# Side-chain swaps in an antibody Fv modelled against a Geodermatophilus DUF732 protein

A helical tyrosine, flanked by nonpolar side chains, marked the site addressed on the DUF732 domain-containing protein of Geodermatophilus sabuli. The binder was an antibody Fv. No experimental measurements entered this work: every structure and outcome was a computational prediction.

Target sequence: MPIPAPGQTEAEARDEAYLRILAQRPNLSTDATRLFDLADVTCRGFVTGGTGEDVAADLLDRGLSGADASFVAALATYAYCPLFFEDVVYL

Starting Fv: VH: EVQLQQSGTVLARPGTSVKMSCKASGYTFTSYHIHWVKQRPGQGLEWIGSINPKNGKTNYKQKFKGKAKLTAVTSASTAYMEVNSLTNEDSAVYYCTRDSPLDGTSYWGQGTLVTVSA VL: DIQMTQTTSSLSASLGDRVTIGCRASQDVSIFLNWYQQKPDGAVRLLIYYASLLGSGVPSRFSGSGSGTHFSLTISNLEQEDIGTYFCHQLLRFPYTFGSGTKLEIK

Computed backbone of the complex, before any changes:
């Protein structure tokens, strides 16, 4: 439940929601550092001029299935770089 | 406090155009899309399109391509929508709304009523 | 385009009731589905985002469930302030689409 707790920032609530949603996917790592790294890969890929195809390829190279790469890219952009959400490609 | 303030009610004649505004405050305007939504009287909500205010890139639902034009002026933190060739079918309330990230927030303008009549 | 279907267009219930509103997508939208409430005065409020997460400031008597193509919104312990029209909205694929709405009235 990602409603901010007393004393929790909106950014902390966002991070918690991101991790909680991804934890429900059985083939993804549960390591928070790795999951945030995937979001960074996604958003930095777009910020530096990459296409949805470039970002998808980077996620596949990190060992994700096509379905998980698409899900992670959609969630990460929605959470951390929403201007790029519409550029995500679905494998 | 995030706010989206829309321009006032428009009474227009068929065949003319209207340009309405959505002024954003309380956040970094260039970090989120602005979306536009149409609602005819007694009807549901219909997504028109979106604009990326950082680079001006737009996406439109097909029926609104050529009918609606979305623009943004970053120095004024304001998004605009122009609807051309007005007919009675364009009589509606038009809302602007911002992207809603994973924090449970949602921001909508108060709506702009457009009435097209001869 | 992904069609969002709310087969119940209006629904009448009593205070304290539990009501459930359904929404179906013509294609898989995963969890990228929001529920909005529109009050009689036109004001739009986010209730549920990502199918099941409670919007900011929304009472816990609202809940959402589902993924893929079948979704529901549940209101427990119905209150007078819950009068309005409820819309599902998919945010996965362009063009983003709304359900036709379910109007909730209190007997």
């Amino acid at each position: 439940m990602p409603i901010p707790a007393p004393g929790q920032t909106e950014a902390e609530a966002r991070d918690e929601a991101y991790l909680r949603i991804l934890a429900q996917r059985p083939n993804l790592s549960t390591d928070a550092t790795r999951l945030f790294d995937l979001a960074d890969v996604t958003c930095r890929g777009f910020v530096t001029g990459g296409t949805g195809e470039d970002v998808a390829a980077d996620l596949l190279d990190r060992g994700l299935s096509g379905a998980d790469a698409s899900f992670v890219a959609a969630l990460a952009t929605y959470a951390y770089c929403p201007l790029f959400f519409e550029d995500v490609v679905y494998l | 406090e995030v706010q989206l303030q829309q321009s006032g009610t428009v009474l227009a004649r068929p065949g003319t155009s209207v340009k309405m505004s959505c002024k954003a405050s309380g956040y970094t305007f260039t970090s989120y899309h602005i979306h536009w939504v149409k609602q005819r009287p007694g009807q549901g909500l219909e997504w028109i399109g979106s604009i990326n205010p950082k680079n001006g890139k737009t996406n439109y639902k097909q029926k609104f391509k050529g009918k609606a034009k979305l623009t943004a002026v970053t120095s004024a933190s304001t998004a605009y929508m122009e609807v051309n060739s007005l007919t009675n079918e364009d009589s509606a309330v038009y809302y602007c709304t911002r992207d809603s990230p994973l924090d449970g927030t949602s921001y909508w303008g108060q709506g702009t009523l457009v009435t097209v009549s001869a | 385009d992904i069609q969002m279907t709310q087969t119940t267009s209006s629904l009448s219930a009593s205070l304290g009731d539990r009501v459930t509103i359904g929404c179906r997508a013509s294609q898989d939208v995963s969890i990228f589905l929001n529920w909005y409430q529109q009050k009689p005065d036109g004001a739009v409020r986010l209730l549920i985002y990502y199918a099941s997460l409670l919007g900011s400031g929304v009472p816990s008597r609202f809940s959402g469930s589902g993924s893929g193509t079948h979704f529901s919104l549940t209101i427990s312990n119905l209150e007078q302030e819950d009068i309005g029209t409820y819309f599902c909205h998919q945010l996965l694929r362009f063009p983003y689409t709304f359900g036709s709405g379910t109007k909730l009235e209190i007997k």

Numbering runs sequentially along each chain. Binder residues carry VH or VL, and unprefixed residues belong to the target. Initially, VL Tyr50 lay against that tyrosine, Tyr78, while VH Leu102 packed on Tyr18, Ile21, Leu75 and Ala79. Each candidate was built on the incumbent, the best design up to that point, and compared with it.

## 1. VH T105V

VH Thr105 in CDR-H3 only grazed Glu10. The valine candidate scored above the starting design and became the incumbent. VH Val105 made no steady contact, and VH Pro101 gained packing on Ala79 while polar links to Glu86 and Asp87 disappeared. These changes did not readily explain the gain.

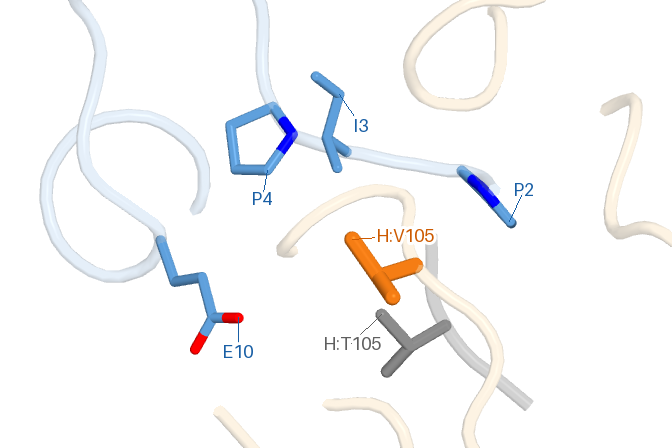
VH T105V near Pro2, Ile3, Pro4 and Glu10, with the old side chain gray, the new one orange and target residues blue. Here and below, any dashes link polar atoms that lie close in one sampled model; only those that persist from model to model count as bonds in the text.

## 2. VH S100T and VL L53V

VH Ser100 in CDR-H3 brushed Tyr78, and VL Leu53 in CDR-L2 packed on Ala17 and Ile21. The pair scored far below the incumbent. No reliable binding geometry emerged. Both swaps introduced branching near the backbone, possibly straining the loops, but neither was tested alone.

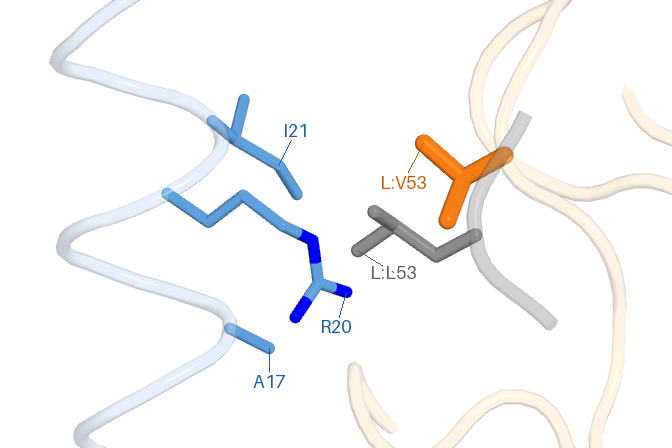
VL L53V beside Ala17, Arg20 and Ile21.

## 3. VH P101T

VH Pro101 in CDR-H3 rested on Ala79. Threonine outperformed it in silico and was kept. VH Thr101 lightly touched Arg14, Tyr78 and Ala79, while VH Leu102 gained packing on Ala17 and Ile21. Removing the proline ring may have let the loop seat that leucine better.

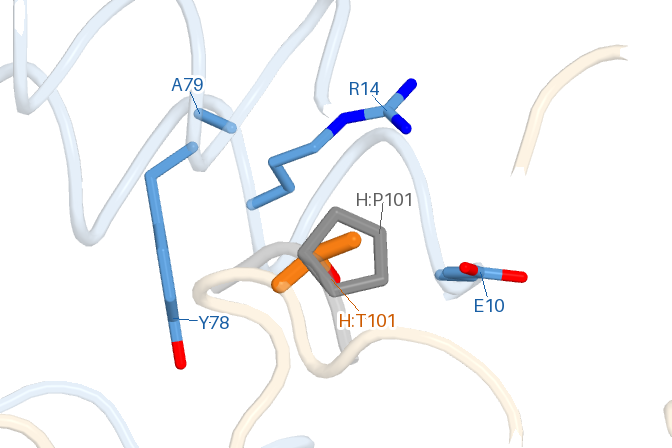
VH P101T among Glu10, Arg14, Tyr78 and Ala79.

## 4. VH Y107R and VL S56R

VH Tyr107 in CDR-H3 skimmed Glu10, as VL Ser56 in CDR-L2 did Ile3 and Pro4. This candidate underperformed in silico and was dropped. VH Arg107 formed a salt bridge with Glu10, and VL Arg56 packed on Pro4 and hydrogen-bonded to the Gln8 backbone. Such peripheral contacts perhaps failed to repay the cost of immobilizing long, well-hydrated side chains.

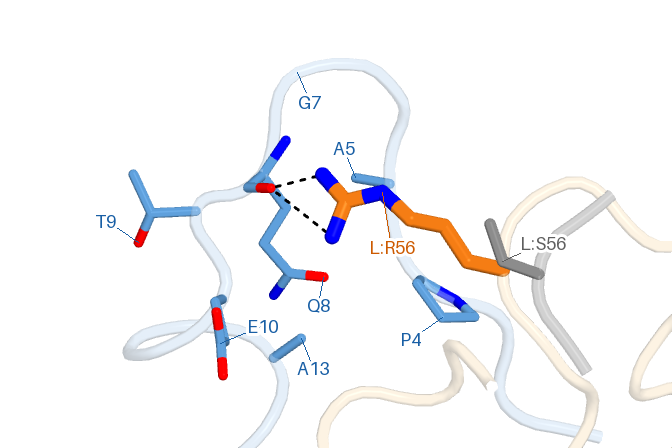
VL S56R alongside Pro4, Gln8 and neighbouring target residues.

## 5. VH K57G and VL F32L

VH Lys57 in CDR-H2 paired with Glu86, and VL Phe32 in CDR-L1 covered Ala74, Tyr78 and Phe85. Together the swaps scored far below the incumbent. The complex could not be modelled with confidence. Loss of the salt bridge, the aromatic surface or both could have been responsible.

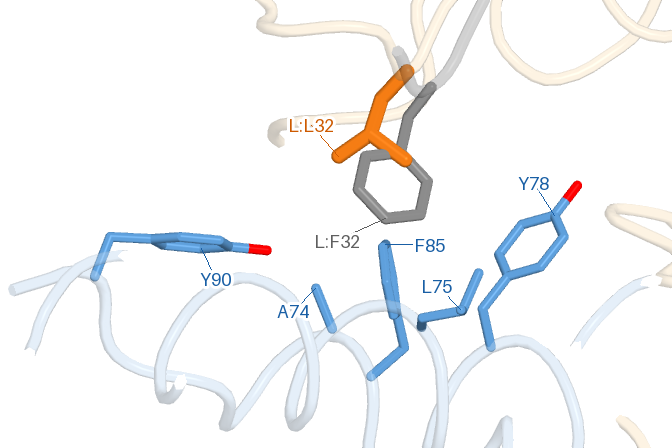
VL F32L, overlaid on the earlier design's pose, with Ala74, Leu75, Tyr78, Phe85 and Tyr90.

## 6. VL L92Y

VL Leu92 in CDR-L3 packed on Tyr90. Tyrosine underperformed heavily in silico, so leucine stayed. The new ring still met Tyr90, but VH Leu102 lost Ile21 and VH Asp103 lost its packing on Glu10. Extra bulk at this edge may have tilted the Fv.

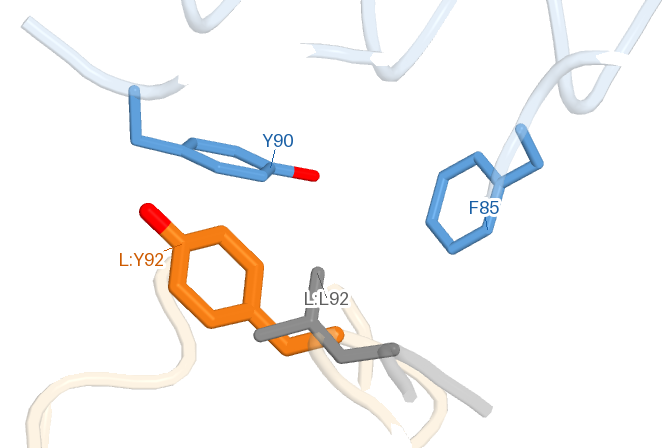
VL L92Y next to Phe85 and Tyr90.

## 7. VL S52I

VL Ser52 in CDR-L2 had no persistent target contact. With isoleucine, the design scored far below the incumbent. VL Ile52 just reached Gln24, and VL Tyr96 gained packing on Phe85. The contacts left so large a drop unexplained.

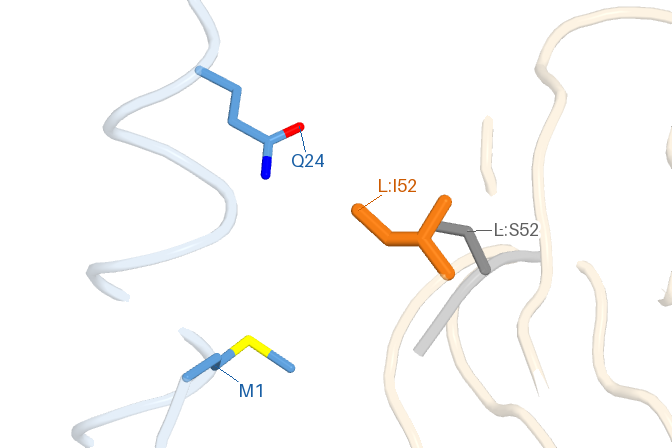
VL S52I with Met1 and Gln24.

## 8. VL L53W

VL Leu53 sat against Ile21. The tryptophan candidate underperformed by a wide margin in silico and was discarded. Its indole spread over Met1, Pro2, Arg20 and Ile21, so broader contact did not mean a better design. Given the earlier valine candidate, leucine's particular shape plausibly suited this spot.

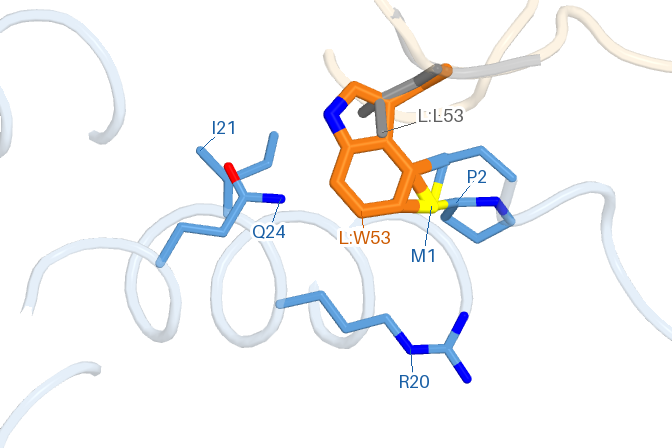
VL L53W with Met1, Pro2, Arg20, Ile21 and Gln24.

## 9. VH H33N and VL Y49D

VH His33 in CDR-H1 packed on Leu83, and the framework residue VL Tyr49 grazed Ala17. The candidate scored above the incumbent, and both swaps were carried forward. VH Asn33 kept the packing and hydrogen-bonded to the backbone of Pro82 and Leu83, while VL Asp49 hydrogen-bonded to Tyr78. Links also formed from VH Ser50 to Glu86, VH Lys57 to Asp87 and the VH Thr101 backbone to Arg14. Shorter polar groups probably allowed a closer fit.

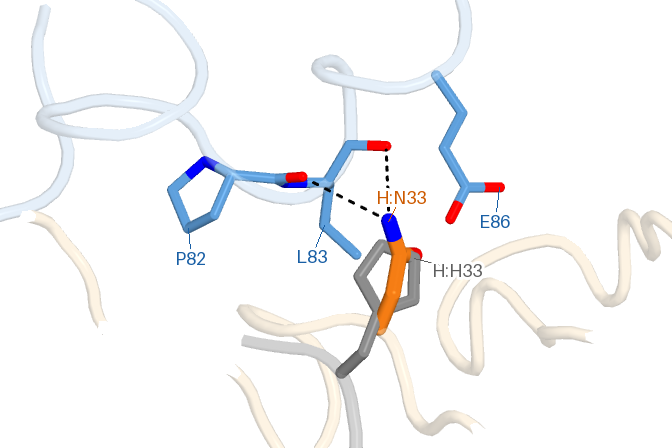
VH H33N facing Pro82, Leu83 and Glu86.

## 10. VH N33V and VL Y96V

VH Asn33 held the backbone of Pro82 and Leu83, and VL Tyr96 in CDR-L3 lay on Glu86. The double valine candidate scored far below the incumbent. Its placement on the target was uncertain. Valine side chains cannot hydrogen-bond, a likely handicap on this partly polar surface, though the two effects were not separated.

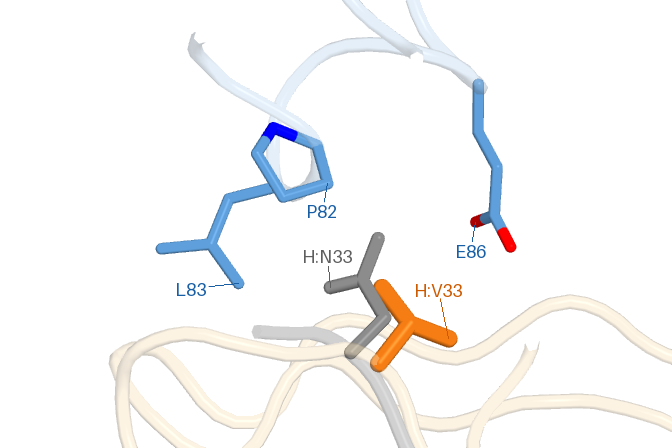
VH N33V near Pro82, Leu83 and Glu86.

## 11. VH L102E and VL Y50F

VH Leu102 nestled among Ala17, Tyr18, Ile21, Leu75, Tyr78 and Ala79. VL Tyr50 in CDR-L2 packed on Ile21, Leu75 and Tyr78. In silico, the pair underperformed severely and was rejected. VH Glu102 made only glancing contacts, VL Phe50 no longer packed on Ile21, and VH Thr101 lost its bonds to Arg14. A carboxylate would be costly to bury in this nonpolar pocket, although the missing tyrosine hydroxyl may also have mattered.

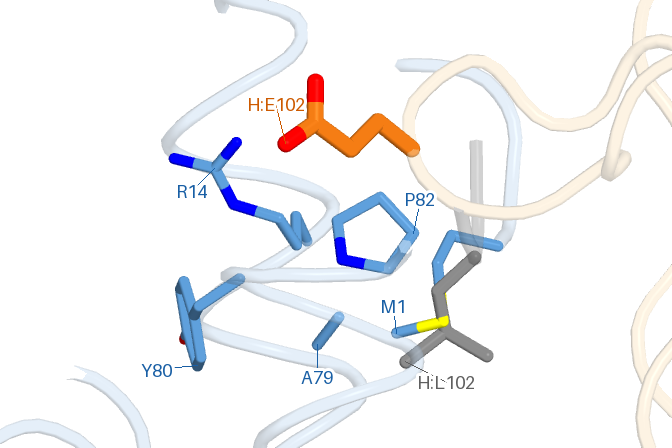
VH L102E, with the old binder overlaid on the new pose, near Met1, Arg14, Ala79, Tyr80 and Pro82.

## 12. VL D49V and VL L91A

VL Asp49 hydrogen-bonded to Tyr78, and VL Leu91 in CDR-L3 packed on Tyr78 and Phe85. The result scored far below the incumbent. VL Val49 offered Tyr78 only packing, VL Ala91 scarcely reached Phe85, and VH Thr101 lost Arg14 and Ala79. Weakening both supports around Tyr78 probably unsettled CDR-H3 as well.

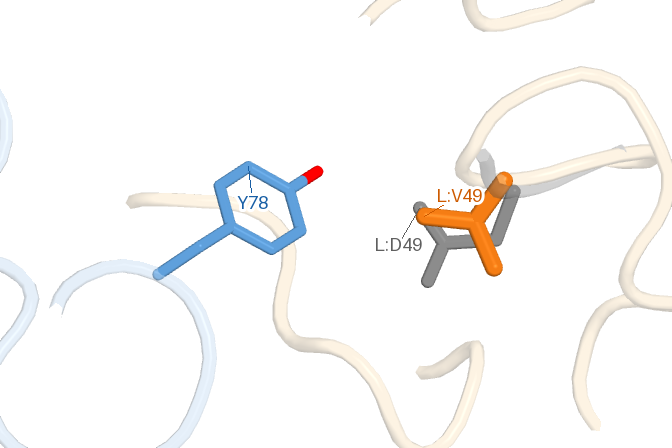
VL D49V beside Tyr78.

## 13. VL D49Y

This swap restored the original tyrosine in place of the aspartate bonded to Tyr78. The reversion underperformed sharply in silico, and aspartate remained. VL Tyr49 merely brushed Pro2 and Tyr78, and the bonds from VH Asn33 to Pro82 and VH Thr101 to Arg14 vanished. This isolated the value of VL Asp49 in this background, and suggested that its hydrogen bond helped position the wider interface.

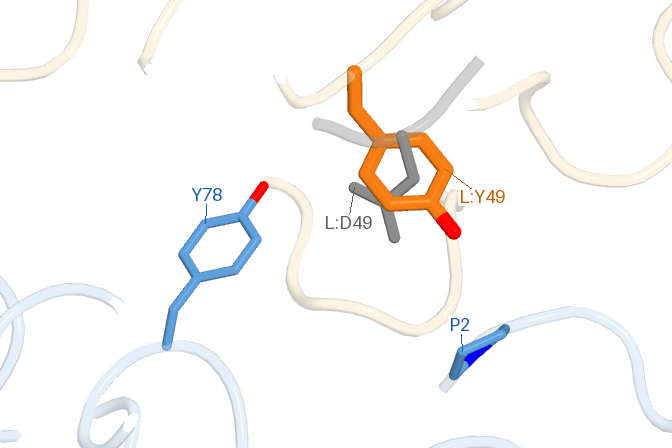
VL D49Y with Pro2 and Tyr78.

## 14. VH T101A and VL F94Y

VH Thr101 bonded to Arg14 through both backbone and side chain, and packed on Ala79 and Pro82. VL Phe94 in CDR-L3 rested on Glu86. The incumbent scored far above this candidate. VH Ala101 retained only the backbone bond, VL Tyr94 still packed on Glu86, and VH Ser50 lost its bond to that residue. Truncating threonine was a plausible cause, but the added VL hydroxyl could not be excluded.

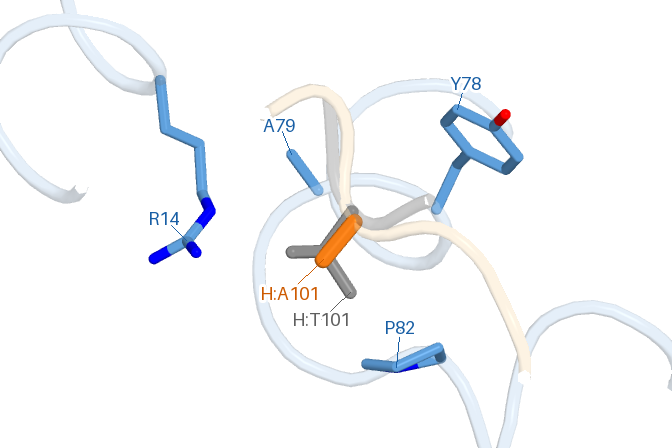
VH T101A among Arg14, Tyr78, Ala79 and Pro82.

## 15. VH L102F and VL S30G

VH Leu102 occupied its nonpolar pocket, while VL Ser30 in CDR-L1 lightly touched Phe71. These swaps greatly underperformed in silico and were not kept. VH Phe102 picked up Met1 and Pro2 but left Ala17 and Tyr18, and VL Gly30 made no lasting contact. The salt bridge from VH Asp103 to Arg14 and the bond from VL Asn34 to Tyr78 also broke. The ring may have fitted poorly, or glycine may have loosened CDR-L1.

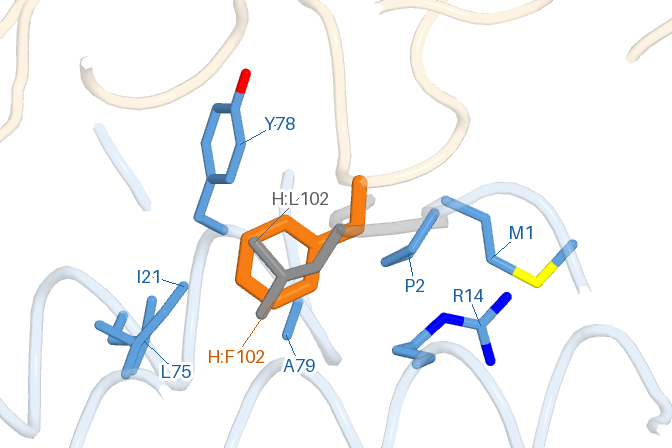
VH L102F with Met1, Pro2, Arg14, Ile21, Leu75, Tyr78 and Ala79.

## 16. VH H35N and VL Y50E

VH His35 in CDR-H1 grazed Glu86, and VL Tyr50 covered Ile21, Leu75 and Tyr78. The candidate outperformed the incumbent in silico and replaced it. VH Asn35 had no steady contact, whereas VL Glu50 both packed on Tyr78 and hydrogen-bonded to it. VL Phe32 gained Leu75, and VL Leu91 ceased packing on Tyr78. Another polar partner for the tyrosine may have helped, though neither swap was isolated.

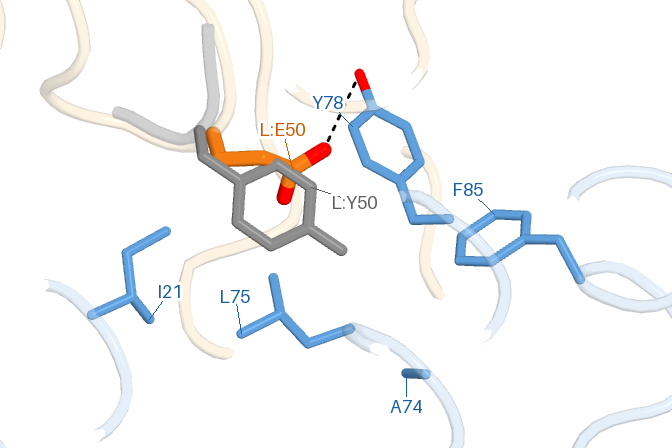
VL Y50E with Ile21, Ala74, Leu75, Tyr78 and Phe85.

## 17. VH Y32G and VL N34F

VH Tyr32 in CDR-H1 packed on Pro82, and VL Asn34 in CDR-L1 hydrogen-bonded to Tyr78. This pair scored below the incumbent and was set aside. VH Gly32 only skimmed Pro82 and Leu83, while VL Phe34 packed on Tyr78. VH Ser100 gained a bond to Tyr78, but VL Glu50 lost its own. Uncovering the proline and disturbing the tyrosine's polar partners could each have contributed.

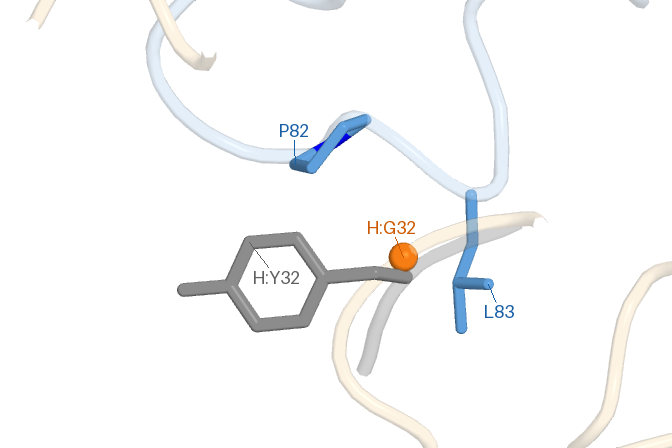
VH Y32G near Pro82 and Leu83.

## The resulting design and the target's preferences

Candidate 16 was best overall, scoring far above the start with a confidently predicted interface. It carried VH H33N/H35N/P101T/T105V and VL Y49D/Y50E.

Final Fv: VH: EVQLQQSGTVLARPGTSVKMSCKASGYTFTSYNINWVKQRPGQGLEWIGSINPKNGKTNYKQKFKGKAKLTAVTSASTAYMEVNSLTNEDSAVYYCTRDSTLDGVSYWGQGTLVTVSA VL: DIQMTQTTSSLSASLGDRVTIGCRASQDVSIFLNWYQQKPDGAVRLLIDEASLLGSGVPSRFSGSGSGTHFSLTISNLEQEDIGTYFCHQLLRFPYTFGSGTKLEIK

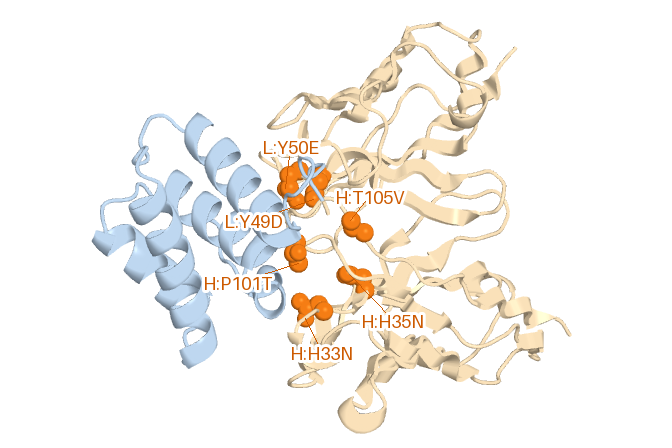
The final complex, with the target pale blue, the binder pale orange and side chains differing from the start as orange spheres.

The predictions favored surrounding Tyr78 with hydrogen-bonding side chains: VL Asn34, VL Glu50 and, on the clearest evidence, VL Asp49. They favored leucine at VH 102 for the pocket around Ile21, Leu75 and Ala79, with VH Thr101 and VH Asp103 engaging Arg14. VL Phe32 covered Phe71, Ala74, Leu75 and Phe85. Further along, VH Tyr32 packed on Pro82, VH Asn33 bonded to the backbone of Pro82 and Leu83, VH Ser50 and VH Asn59 bonded to Glu86, and VH Lys57 paired with Asp87.

The models disfavored larger side chains at VL 49, 52, 53 and 92. On the weaker evidence of paired swaps, they also argued against charge or an aromatic ring at VH 102, peripheral arginines, and trimming the aromatic residues that lay on the target at VH 32, VL 32 and VL 96.